Designing a minibinder for a Streptomyces lysophospholipase

The target is a Streptomyces lysophospholipase of the alpha-beta hydrolase superfamily, possibly just one domain of it.

Target sequence: MTSGTLTTHDGTRIAHRDHHPTGRPTTTFLLLHGLAGHQGEWGTLAAQLSADGHRVVTYDARGHGVSTRTPATTTREAHVQDAIALIADLDWPP

Starting binder: SARRRIKLVPKRADLTDEEMRAALKSAIANRGKLPPLTSKIVYRPVAEAIRFVWDEPADKKGGPNGAIILHRDEQ

Modelled complex:
Amino acid sequence: MTSGTLTTHDGTRIAHRDHHPTGRPTTTFLLLHGLAGHQGEWGTLAAQLSADGHRVVTYDARGHGVSTRTPATTTREAHVQDAIALIADLDWPP
Amino acid sequence: SARRRIKLVPKRADLTDEEMRAALKSAIANRGKLPPLTSKIVYRPVAEAIRFVWDEPADKKGGPNGAIILHRDEQ
């Protein structure tokens, strides 16, 4: 498991964790927490899915966890752009 | 080249971790029904997941969660 942050275009930092399985996965799960949550809620599930040979990525949504707690905006479009940017940053090849 | 696929699997607040793991394993087993990844397909399922996770009302156990499945066919 490795941790990192991704800075989005409005300066929001998105904290994430990346669980690499042994071997070469064909499936990556991006786990999304909802209101009042944080990525730590996925800990046991992420470990189980990684043991099954899958890559698992979790993140703290804007305004939550260790991501930027006071982002410039919390619109749904901003949340969408965070997730798209994270998917692009995962170096998930075609 | 490898085909990439994407799907939302919503987690309702009443699912345990075991139930969620089983739902995700079932979604992988049915991966041939996943839509192929294109630039427009990436936006739509992500937007649907975000609306589900953030707009659906919370229940007594809390609000909904979800997963996005990114799958690449082996070559």

All structures and binding outcomes here are computed predictions, not laboratory measurements.

Design 1 makes the swaps R21Y/W54F/N65G in the starting binder, our first reference. The binder's Arg21 forms a salt bridge with target Asp52, its Trp54 nestles among target residues including Leu35, His64, Arg76 and His79, and its Asn65 meets target His33, Gly34 and Trp42. True or false: this variant binds less tightly than the reference.

Prediction: False; binding is roughly equal, so the reference stays. Tyr21 hydrogen-bonds to Asp52 and adds contact with target Leu45, Gln48 and Leu49, perhaps offsetting the reduced reach of Phe54 and Gly65.

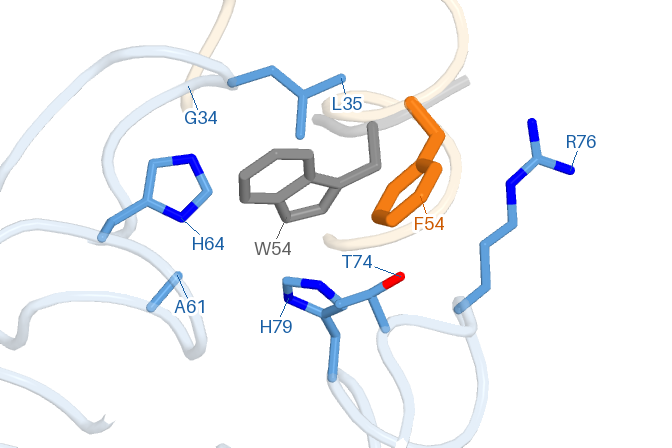
W54F near target Leu35, Arg76 and His79, with the old side chain gray, the new one orange and target residues blue. Each close-up shows one of several predicted models, with close polar atoms joined by dashes; a bond that most other predictions lack is treated as absent in the text.

Design 2 is N65F/A67L/R72Y, all in the binder's second strand. Asn65 hydrogen-bonds to target Gly34, Ala67 grazes target Leu30 and Leu31, and Arg72 touches target Pro94 and pairs backbones with target Thr26. Is this an upgrade or a downgrade?

Prediction: A downgrade. Phe65 and Leu67 make backbone bonds to target Gly34 and Leu32, but Tyr72 loses the Thr26 bond, as does binder His71. The strand's end may be loosening.

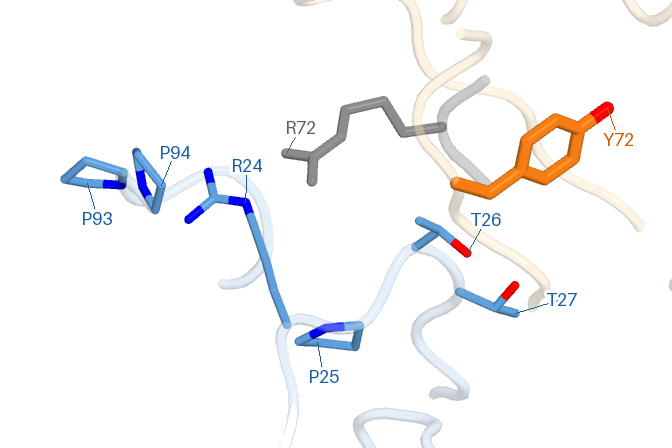
R72Y beside target Thr26, Thr27 and Pro94.

Design 3 is V42L/G66A. Val42, in the binder's second helix, hardly reaches target Ile84, while Gly66 pairs backbones with target Leu32. Is affinity left intact?

Prediction: It actually increases, and this becomes the reference. The longer Leu42 reaches target Ile87, and Ala66 keeps the backbone bond. Added hydrophobic contact or a stiffer strand could explain the gain.

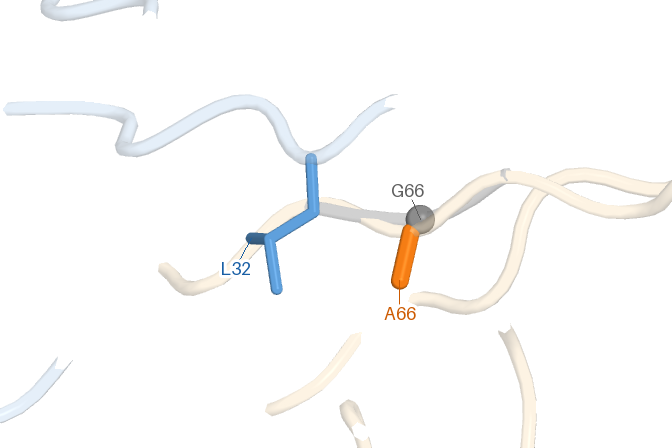
G66A beside target Leu32.

Design 4 is Y43K/D55Q, both in the second helix. Tyr43 hydrogen-bonds to target Glu77 and covers target Val80 and Ile84; Asp55 forms a salt bridge with target Arg76. What does this do to affinity?

Prediction: It reduces it sharply. No reliable bound arrangement emerges, so new contacts cannot be read. Losing an aromatic cover, a charge pair or both is a plausible cause.

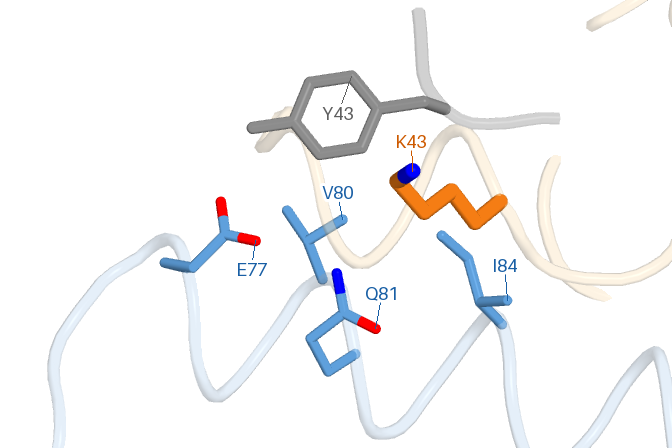
Y43K laid onto the reference pose, near target Glu77, Val80 and Ile84.

Design 5 is L24I/R72T. Leu24, in the first helix, rests on target Phe29 and Leu49. Arg72 now touches target Trp92 and Pro94 and hydrogen-bonds to the backbones of target Thr26 and Pro93. Is binding better, or not?

Prediction: Not better; it is worse. Ile24 keeps the same partners, while Thr72 trades its contacts for target Thr27. Suspicion falls on position 72, where threonine is probably too short.

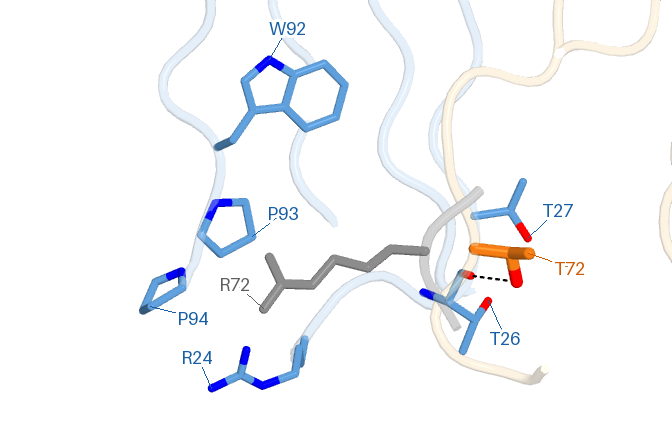
R72T near target Thr26, Thr27, Trp92 and Pro94.

Design 6 is I28H/R72L. Ile28, in the first helix, lies against target Thr27 and Phe29, and Arg72 links target Thr26 with the Trp92 region. True or false: this variant binds less tightly.

Prediction: True. His28 hydrogen-bonds to Thr27 but leaves Phe29, and Leu72 touches only Thr27. The new polar bond apparently cannot repay these losses.

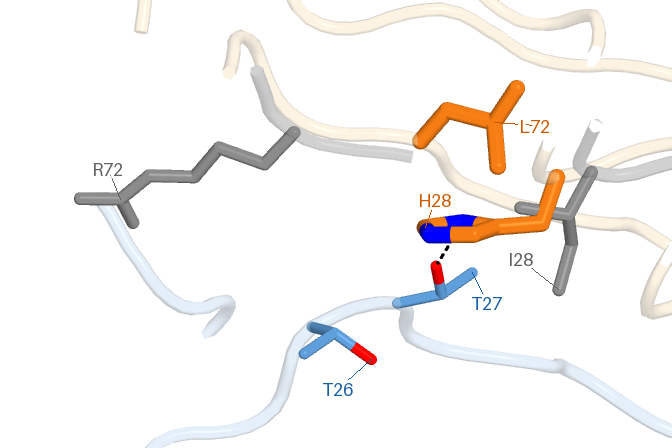
I28H/R72L near target Thr26 and Thr27, with the old binder laid onto the new pose.

Design 7 is A47M/A49K. These second-helix alanines only brush target Val80 and Leu32, respectively. Upgrade or downgrade?

Prediction: A large downgrade, with no dependable placement of the binder. Long side chains, one of them charged, may not fit where the helix approaches hydrophobic surface.

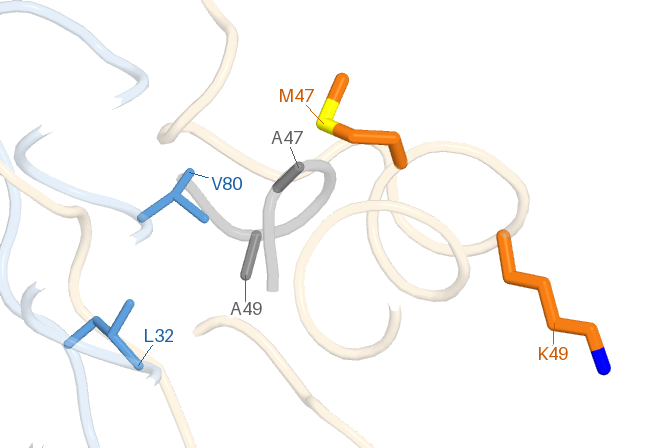
A47M/A49K laid onto the reference pose, near target Val80 and Leu32.

Design 8 is E74D. Glu74, in the binder's tail, leans on target Thr26. Does affinity survive the swap?

Prediction: Yes, it is essentially intact, and the reference stays. The shorter Asp74 keeps the charge but scarcely reaches Thr26, suggesting that this contact matters little.

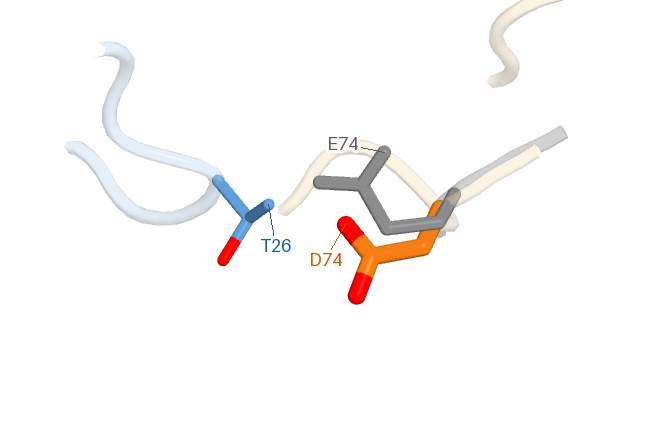
E74D beside target Thr26.

Design 9 is D17N/I28M/I50M. In the first helix, Asp17 touches target Leu45, and Ile28 touches target Thr27 and Phe29. In the second, Ile50 sits against target Arg76, His79 and Val80. What happens to affinity?

Prediction: It falls. Asn17 keeps its partner, Met50 adds target Leu32, and Met28 exchanges Phe29 for target His54. Flexible methionines may fit less snugly than branched isoleucines, though no swap is isolated.

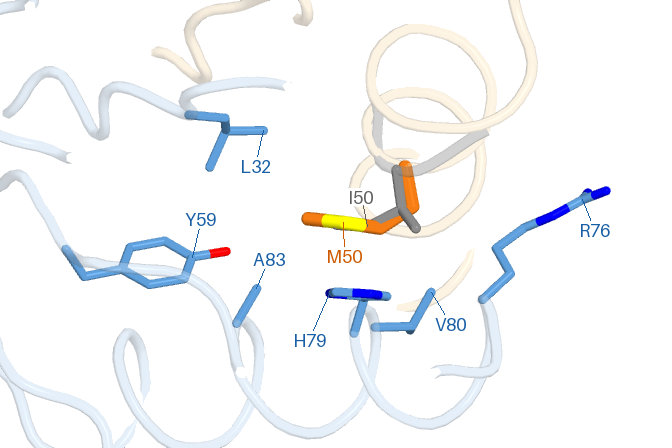
I50M among target Leu32, Arg76, His79 and Val80.

Design 10 is R21N/L42E/L70M. Arg21 pairs with target Asp52 and Leu42 touches target Ile87. Leu70, in the second strand, bonds to target Thr28's backbone and fits against Thr28, Ile87 and Trp92. Is binding any better?

Prediction: No, it is worse. Asn21 touches target Leu45 without a salt bridge, Glu42 finds no lasting partner, and Met70 shifts to target Thr27 and Phe29. Abandoning the hydrophobic patch around Ile87 probably contributes.

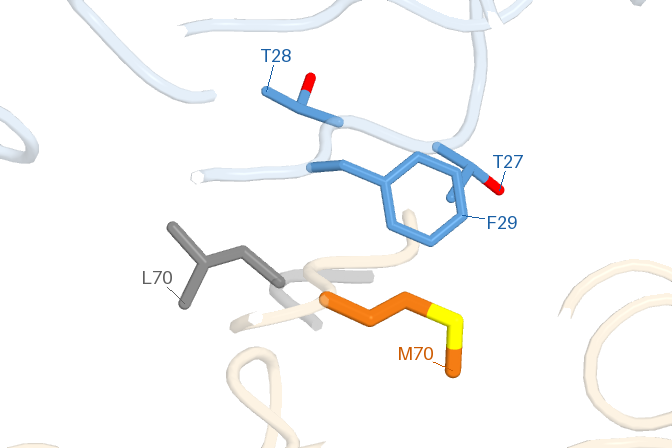
L70M near target Thr27, Thr28 and Phe29, with the old binder laid onto the new pose.

Design 11 is A67W. Ala67, in the second strand, lightly touches target Leu30 and Leu31. True or false: this variant binds less tightly.

Prediction: True. Despite its size, Trp67 only skims those leucines and target Trp42, and binder His71 loses its hydrogen bond to target Thr27. The bulk may disturb the strand's fit.

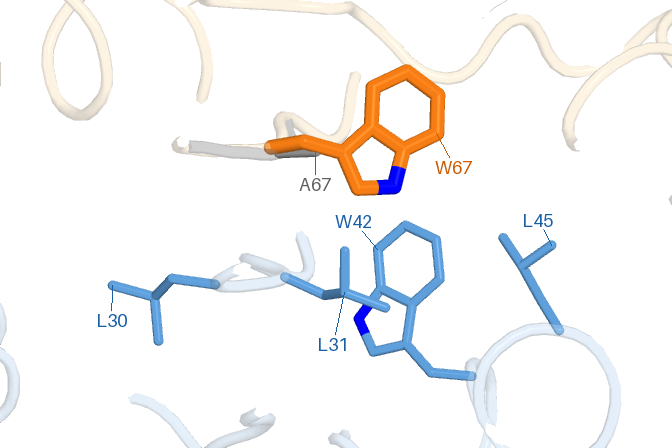
A67W near target Leu30, Leu31 and Trp42.

Design 12 is V53Q. Val53, in the second helix, rests against target Gly34. Is the swap an upgrade or a downgrade?

Prediction: A downgrade. Gln53 hydrogen-bonds to target His33's backbone, but binder Trp54 loses contact with target Gly34 and His64. A polar amide seems a poor fit here and may displace its neighbor.

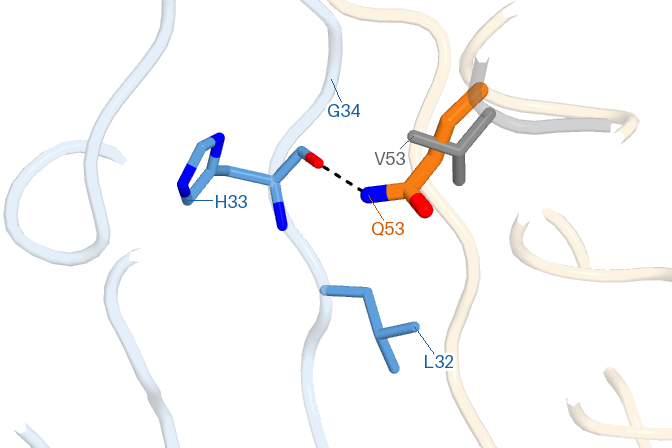
V53Q beside target Leu32, His33 and Gly34.

Design 13 is M20F. Met20, in the first helix, touches target Leu45. Does this leave affinity intact?

Prediction: Affinity actually rises, giving a new reference. Phe20 keeps Leu45 and adds target Trp42, while binder Arg21 gains target Leu45 and Gln48. The rigid ring likely covers this hydrophobic surface more fully.

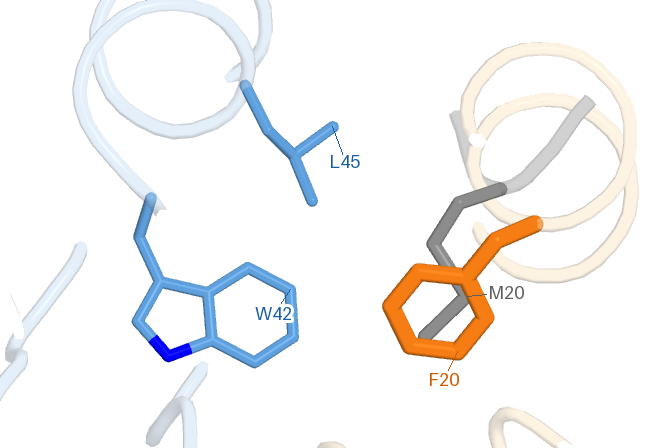
M20F against target Trp42 and Leu45.

Design 14 is R31K/L70Y. Arg31, in the first helix, grazes target Thr27; Leu70 fits against target Thr28, Ile87 and Trp92. What do these swaps do to affinity?

Prediction: They reduce it greatly. Lys31 has no consistent partner. Tyr70 keeps the backbone bond to Thr28 but loses Ile87, and the distant binder Trp54 sheds contacts. Tyrosine may be too bulky and shift the binder, though it is not tested alone.

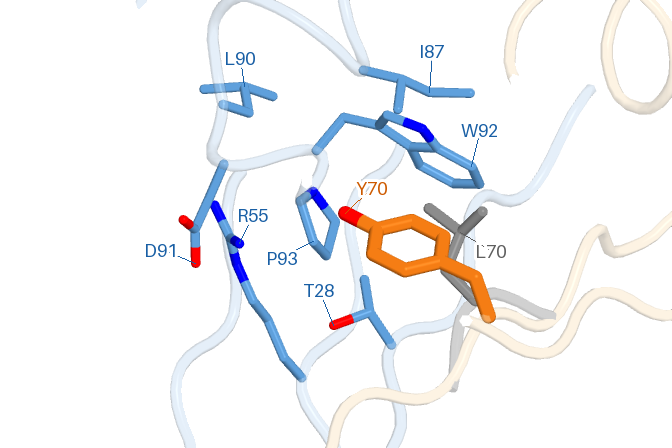
L70Y near target Thr28, Ile87 and Trp92.

Design 15 is R4G/F20L/N65F. Arg4, in the first strand, lies along target Trp92, Pro93 and Pro94. Phe20 covers target Trp42 and Leu45, and Asn65 hydrogen-bonds to target Gly34. Is binding better, or not?

Prediction: It is worse. Gly4 loses its partners, Leu20 retains only Leu45, and Phe65 touches target Leu31 and Trp42 without the hydrogen bond. Any of these losses might outweigh a new salt bridge from binder Lys25 to target Asp52.

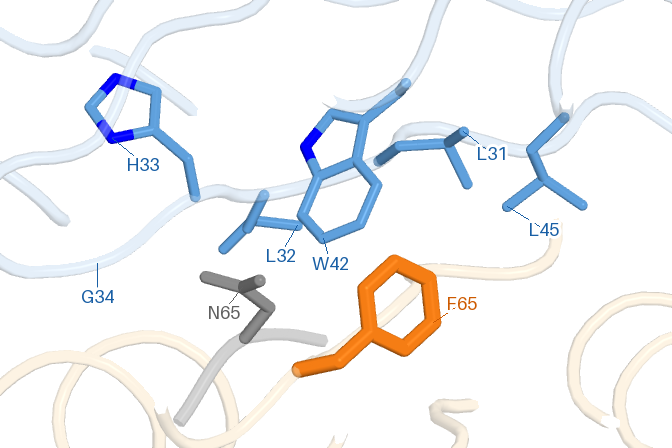
N65F near target Leu31, Gly34 and Trp42.

Design 16 is R21Q/L70I. Arg21 touches target Leu45 and Gln48 and pairs with target Asp52; Leu70 contacts target Thr28, Ile87 and Trp92. True or false: this variant binds less tightly.

Prediction: True. Gln21 hydrogen-bonds to Gln48 but gives up Asp52. Ile70 keeps its backbone bond yet no longer nestles against Thr28. Either small loss could be responsible.

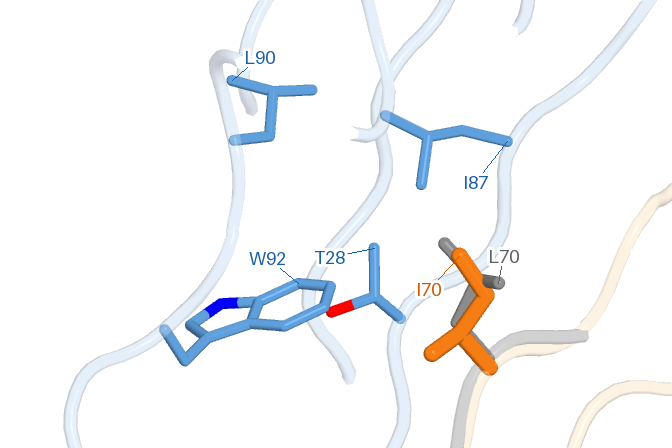
L70I among target Thr28, Ile87 and Trp92.

Design 17 is T16S/V53L/W54F. Thr16, in a loop, has no regular partner. Val53 now only brushes target Leu32, His33 and Gly34, while Trp54 contacts target Gly34, Leu35, Ala61, His64 and His79. Upgrade or downgrade?

Prediction: An upgrade, and the new reference. Ser16 stays free, Leu53 settles on Leu32, and Phe54 meets Leu35, His79 and target Arg76. Binder Pro64 gains a backbone bond to Gly34. The longer leucine and smaller ring may fit well together, but the credit cannot be divided.

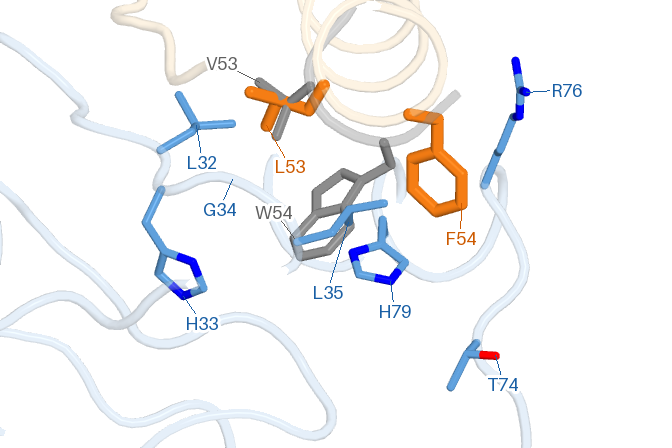
V53L/W54F near target Leu32, Leu35, Arg76 and His79.

Design 18 is A47S. Ala47, in the second helix, makes only glancing contact with target Val80. Is affinity left intact?

Prediction: No, it drops steeply. Ser47 touches target Ile84, while binder Tyr43 loses its hydrogen bond to target Glu77 and binder Leu42 leaves target Ile87. A hydroxyl on this hydrophobic face may shift the whole helix.

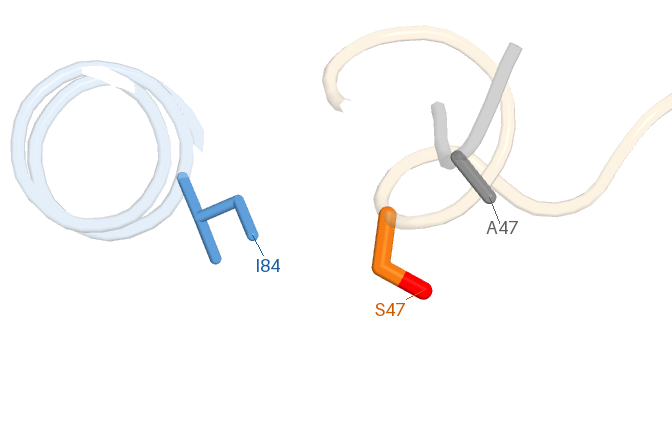
A47S beside target Ile84, with the old binder laid onto the new pose.

Design 17 is the best overall. It carries T16S/M20F/V42L/V53L/W54F/G66A and is predicted to bind far better than the starting binder, with a confidently modelled interface.

Final binder: SARRRIKLVPKRADLSDEEFRAALKSAIANRGKLPPLTSKILYRPVAEAIRFLFDEPADKKGGPNAAIILHRDEQ

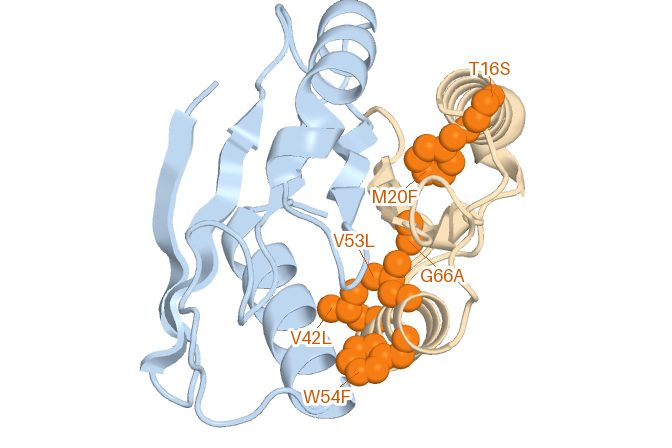
The final complex, with the target pale blue, the binder pale orange and side chains that differ from the start as orange spheres.

The predictions favor a binder whose second strand pairs backbones with target Thr26, Thr28, Leu30 and Leu32. On that strand, they favor a small residue at 67, leucine at 70 and arginine at 72. Every replacement at 70 or 72 fared worse, though always alongside other swaps.

On the first helix, they favor an aromatic ring at 20 over target Trp42 and Leu45, isoleucine at 28 against target Phe29, and a side chain at 21 that reaches target Asp52. On the second, they favor Leu42, Val46 and Ile50 along target Val80, Ile84 and Ile87, with Leu53 and Phe54 by target Leu32 and Leu35. Binder Tyr43 and Asp55 supply polar links to target Glu77 and Arg76.

The predictions argue against polar residues at binder positions 47 and 53 and against bulk at 67. A small residue with little contact, such as Ala47, is not necessarily free to change.